# Side-chain swaps in a nanobody against a putative endonuclease

The target is a putative endonuclease from Flavobacteriales.

Target sequence: MIEFSEGIYTFYVYILTNKRKTVLYTGITNNLHKRLFQHSTKQNENSFTAKYNVEFLIYYEKFGWIHKAIERENEIKNFSRSKKLKLIRCTNPNLDFWNYLFEM

Starting nanobody, numbered sequentially like the target: QVQLVESGGGLVRPGGSLRLSCAASGSISSMLALGWYRQAPGKQRELVARINRYGGPKYADSVKGRFTISRDNAKNAVYLQMNSLKPEDTAVYYCNALSDSTRPYDYWGQGTQVTVSS

All structures here are modeled, so every effect on binding is a prediction rather than a measurement.

1. With L32G in CDR1 and Y54L in CDR2, the variant ranks lower than the starting nanobody, which remains the template. Binder L32 originally rests against target L101, and Y54 against target E103 and M104. The variant has no reliable pose, perhaps because both swaps remove contact surface.

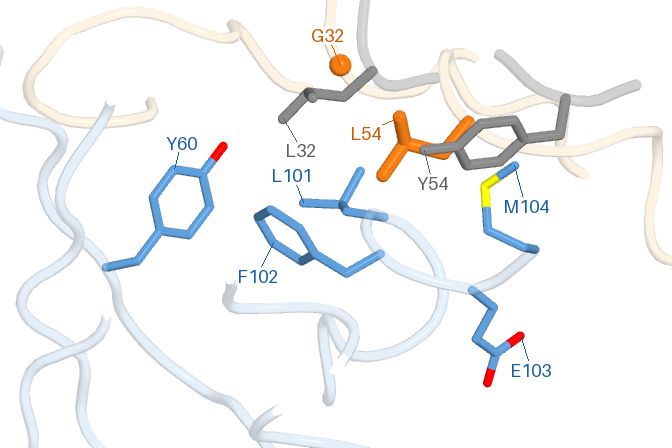
Y54L and L32G near target L101, E103 and M104, with old side chains gray, new ones orange and target residues blue. Each close-up shows one of several predicted models, with close polar atoms joined by dashes; a bond that most other predictions lack is treated as absent in the text.

2. Y54F and G56R, both in CDR2, increase predicted affinity and form the new template. Binder F54 keeps the tyrosine's contacts and adds target F102. Where glycine had no lasting contact, R56 lies against target E103 and hydrogen-bonds to the backbone of M104. Either swap could account for the gain.

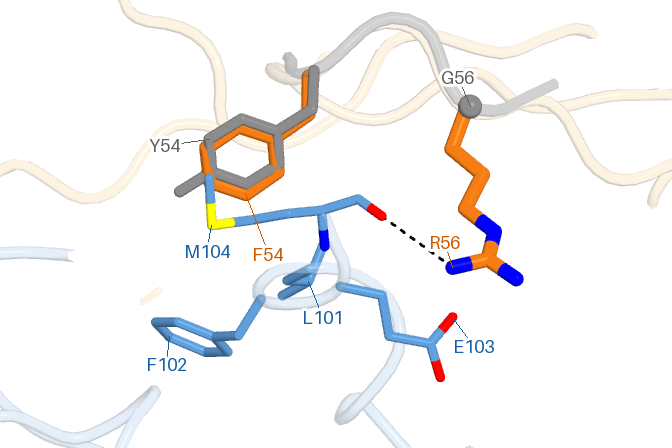
Y54F and G56R beside target F102, E103 and M104.

3. Pairing F54I with T102K in CDR3 makes predicted binding much weaker. Of the ring's target partners, isoleucine retains only M104. Binder K102 keeps the backbone hydrogen bond to target K62 and adds F63, but hydrogen bonds from binder N52 to target E103 and binder D100 to target Y60 disappear. Reduced CDR2 coverage may contribute.

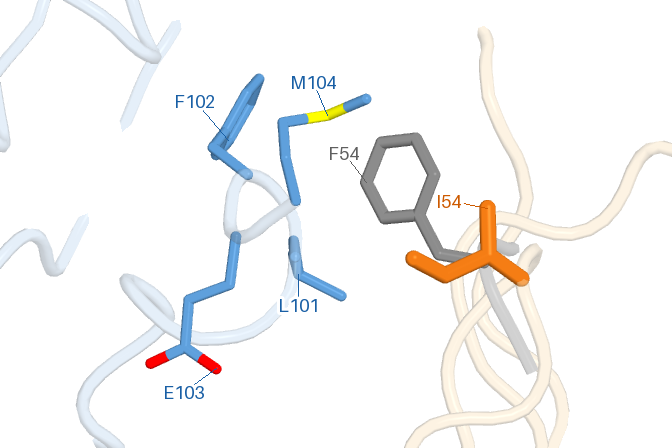
F54I beside target F102, E103 and M104.

4. The variant carrying L32A, R50K and D100G scores far below the template. The pose shifts, although binder A32 still meets target L101 and K50 still meets target Y100. Glycine gives up the aspartate's salt bridge to target K62 and hydrogen bond to Y60, a plausible cost that these combined swaps cannot isolate.

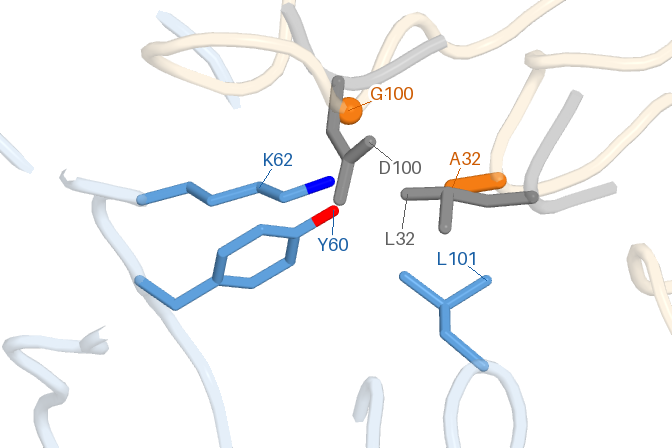
D100G and L32A with target Y60, K62 and L101.

5. Predicted affinity decreases with F54V, T102Y and R103T. Binder V54 reaches only target M104, while Y102 preserves the backbone bond to target K62. Binder R103 had a hydrogen bond to target Y59, a salt bridge to E61 and contact with T91. Threonine trades these for a bond to the Y60 backbone, probably covering the strand less well.

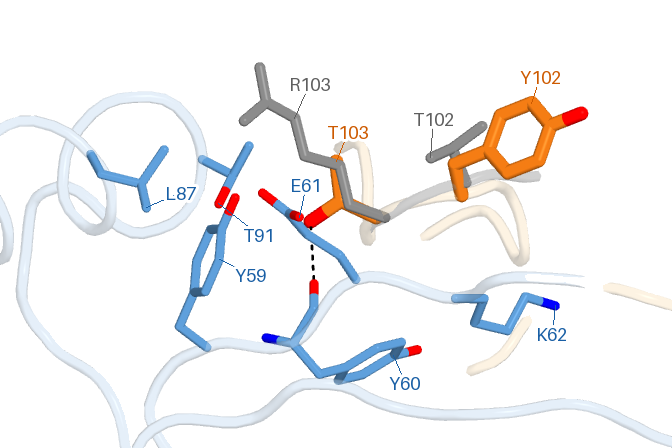
R103T and T102Y along target Y59 to K62 and T91.

6. A33T, F54P and D106L together underperform badly in silico. In the template, binder A33 sits against target Y100, F54 spans target F102 to M104, and D106 only grazes target T91. The variant cannot be placed with confidence, so crowding at 33 and loss of the ring at 54 are only possible explanations.

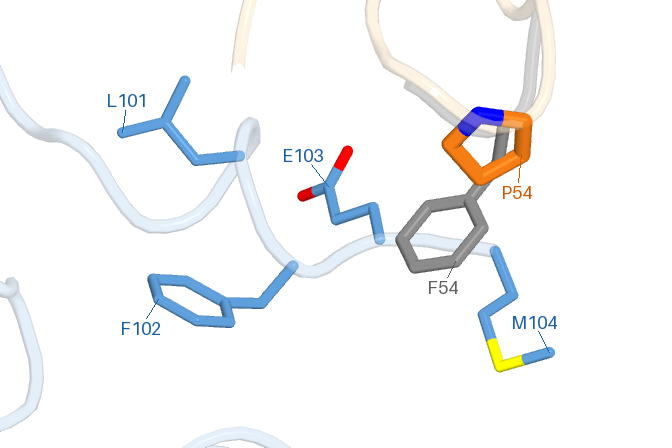
F54P near target F102 to M104, with the variant laid onto the earlier design's pose.

7. With the CDR3 swaps L98I and R103G, predicted binding is far weaker. Binder I98 holds target L101 and adds Y100, but G103 abandons target Y59, E61 and T91. Binder T102 also loses its backbone bond to target K62. A bare, flexible glycine here may loosen the loop from the strand.

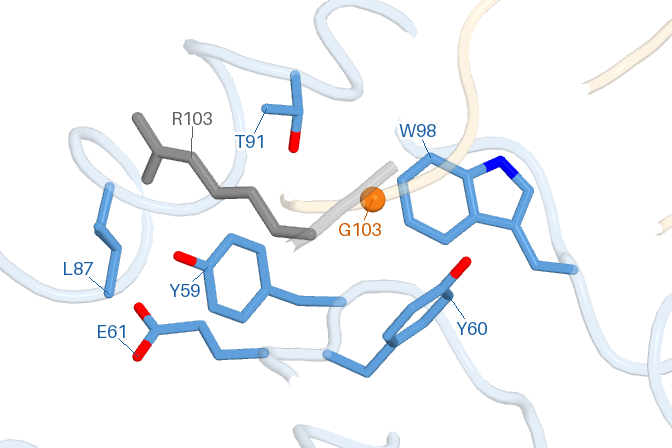
R103G beside target Y59, E61 and T91.

8. Combining N52D, R103E and D106R ranks the variant far lower. The nanobody adopts a different pose, with E103 bonding to target Y25, H39, S47 and T49, and R106 pairing with target E73. Binder N52's bonds to the backbone of target Y100 and E103 are gone. Repulsion between glutamate and target E61 may disfavor the original site.

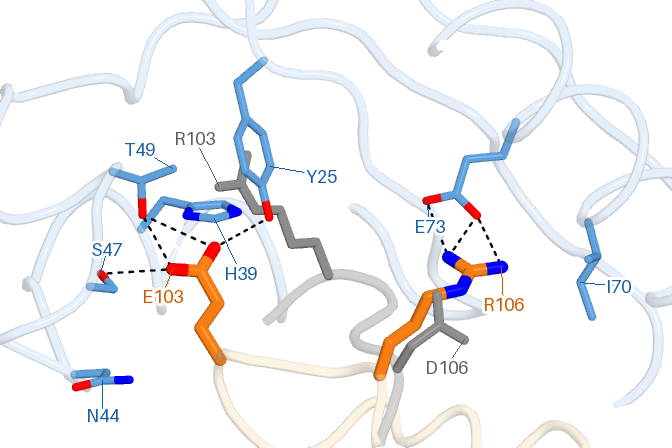
R103E and D106R near target Y25, H39, S47, T49 and E73, with the old binder laid onto the new pose.

9. A33V with F54K sharply decreases predicted affinity. No trustworthy pose emerges to replace the contacts of binder A33 with target Y100 and F54 with target F102 to M104. As in variant 6, a branched residue at 33 may be too bulky, but both variants also change position 54.

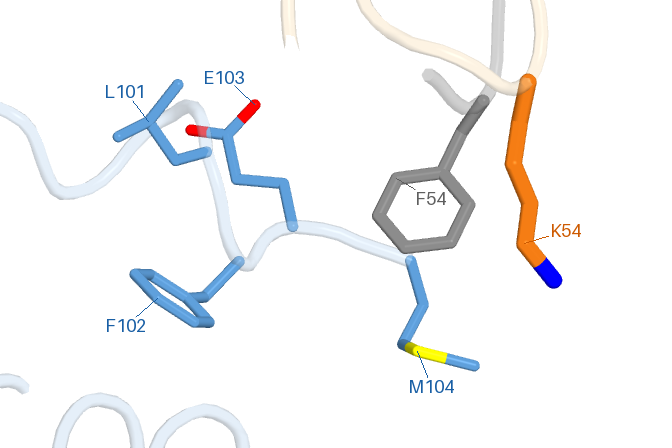
F54K near target F102, E103 and M104.

10. N52P and T102A score well below the template, and the pose is uncertain. Proline cannot donate the hydrogen bonds that binder N52 makes to the backbone of target Y100 and E103, and it may distort CDR2. Alanine could in principle keep binder T102's backbone bond to target K62.

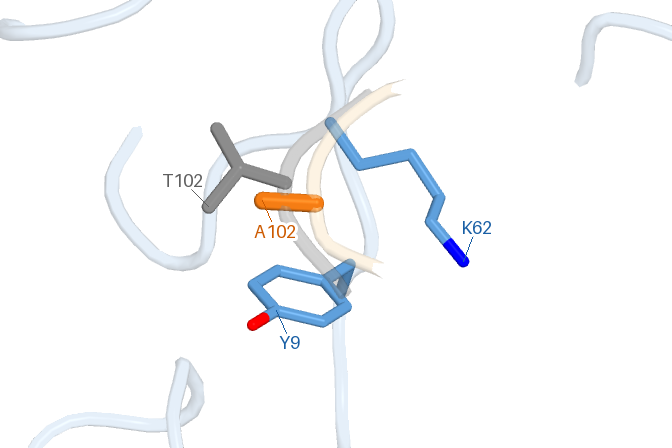
T102A with target Y9 and K62.

11. Swapping in N52I, D100M and D106H leaves predicted binding much weaker. Isoleucine lacks the asparagine's polar side chain, and methionine cannot form the salt bridge to target K62. Binder D106 had little contact to lose. Without a dependable pose, the cause stays unresolved.

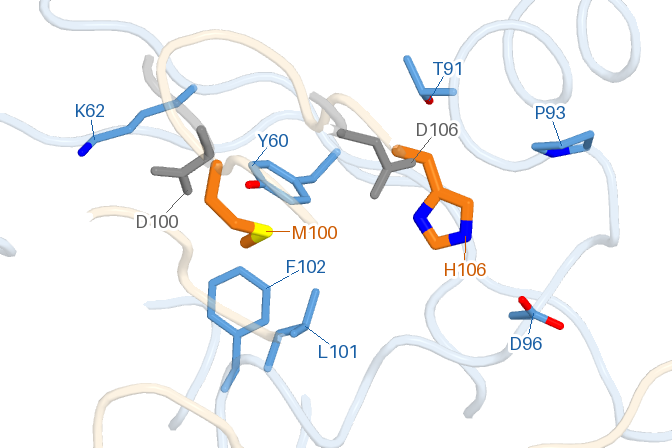
D100M and D106H near target Y60, K62 and T91.

12. The combination N52I, R103P and Y105K outperforms the template in silico and replaces it. The pose shifts, and binder F54 leaves the target. Binder I52 leans on target Y100, while P103 covers target Y59, E61 and T91 without arginine's polar bonds or its positive charge near target R72. Unlike the tyrosine, K105 reaches target T91, and binder D106 gains a backbone bond to it. Proline may brace CDR3 in this arrangement, and N52I is evidently tolerated in this company.

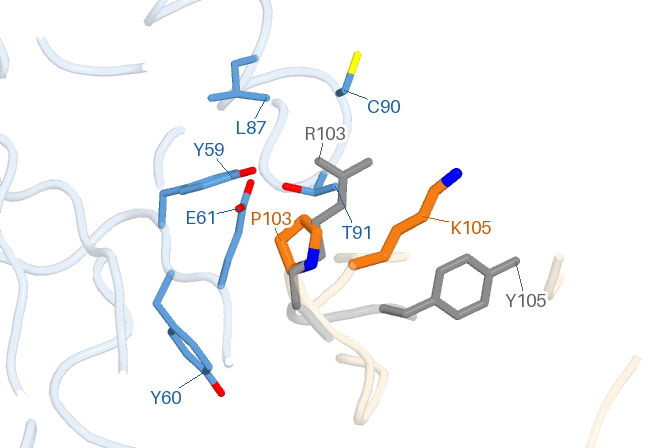
R103P and Y105K beside target Y59, E61 and T91.

13. K105R and D106Q leave predicted affinity essentially unchanged, so the template stays. Binder R105 only brushes target T91, and A33 loses target Y100. Q106 bonds to the T91 backbone and removes a negative charge near target D96. Small gains and losses may cancel.

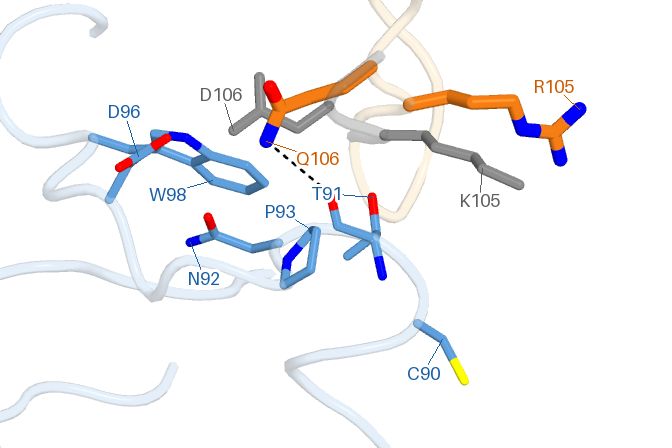
D106Q and K105R near target T91 and D96.

14. With F54D and P57L in CDR2, predicted binding is stronger, and both swaps enter the template. Binder F54 had no stable partner in the shifted pose, whereas D54 meets target M1 and I2 and hydrogen-bonds to the M1 backbone. Binder I52 and R53 also gain target I2, and L32 gains F4. Position 57 makes no steady contact either way, suggesting that engagement of the target's N-terminus drives the gain.

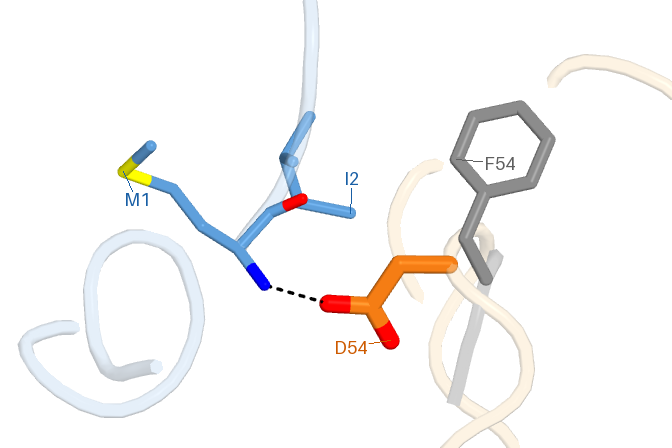
F54D beside target M1 and I2.

15. The variant with I52A and P103R ranks far lower. Binder R103 recovers its bonds to target Y59 and E61, but again sits near the like-charged target R72. A52 keeps target Y100 and loses I2, while binder L32, R53 and D54 lose contacts at the target's N-terminus. New polar bonds elsewhere apparently do not compensate.

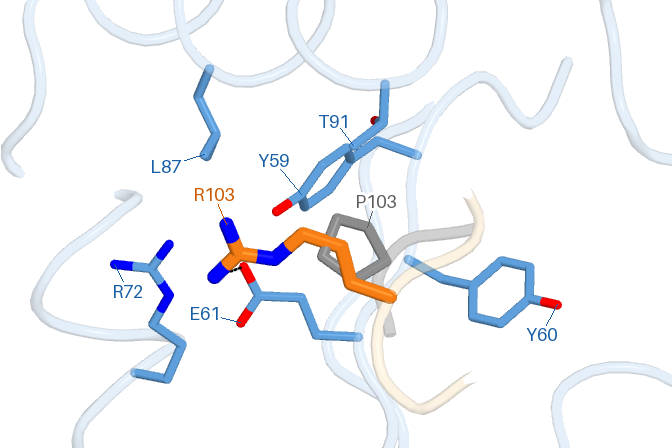
P103R near target Y59, E61, R72 and T91.

16. T102S and D106G in CDR3 score above the template and are kept. Like threonine, binder S102 lies against target K62 and bonds to its backbone. G106 preserves the backbone bond to target T91 while removing the charge near target D96. Relieved repulsion may help, although variant 13 also removes that charge without a net gain, so the contacts do not fully explain the result.

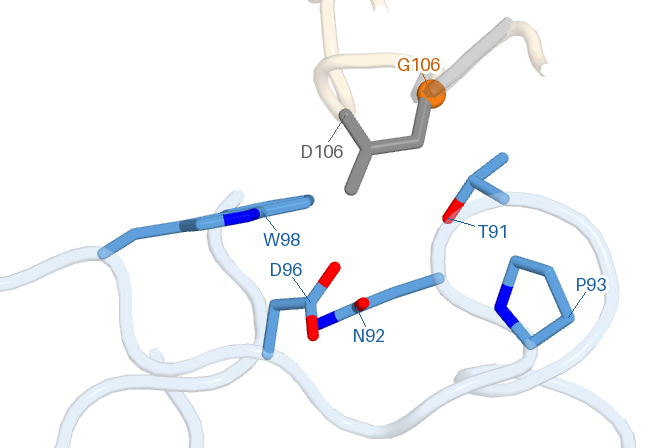
D106G near target T91 and D96.

Variant 16 is the best design overall. It ranks far above the start, has a confidently modeled interface, and carries N52I, Y54D, G56R, P57L, T102S, R103P, Y105K and D106G.

Final sequence: QVQLVESGGGLVRPGGSLRLSCAASGSISSMLALGWYRQAPGKQRELVARIIRDGRLKYADSVKGRFTISRDNAKNAVYLQMNSLKPEDTAVYYCNALSDSSPPKGYWGQGTQVTVSS

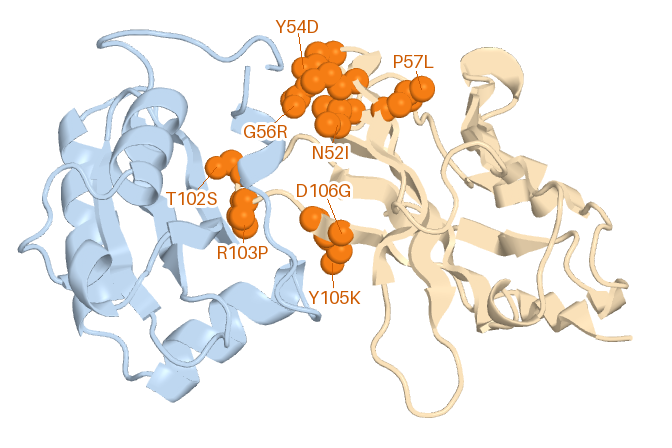
The final complex, with the target pale blue, the binder pale orange and side chains that differ from the start as orange spheres.

For this target, the predictions favor nonpolar cover over Y100, L101, W98 and I2, supplied by binder L32, A33, I52 and L98, with R50 also lying against target Y100. In the final pose, binder D54 meets the target's N-terminus, and R56 hydrogen-bonds to the backbone of target Y100 and E103.

Along the target's Y59 to K62 strand, they favor an acid at binder 100 to pair with K62, a small hydroxyl residue at 102, and prolines at 103 and 104. Binder K105 and the backbone of G106 hold target T91, while framework R45 forms a salt bridge with target D96.

The predictions disfavor variants that shrink binder L32 or I52, enlarge A33, remove the charge of D100, or put glycine or glutamate at 103. Each of these changes comes with other swaps, so the warnings are tentative. Preferences also appear to depend on pose: position 54 does best with an aromatic ring before the shift and with aspartate after it.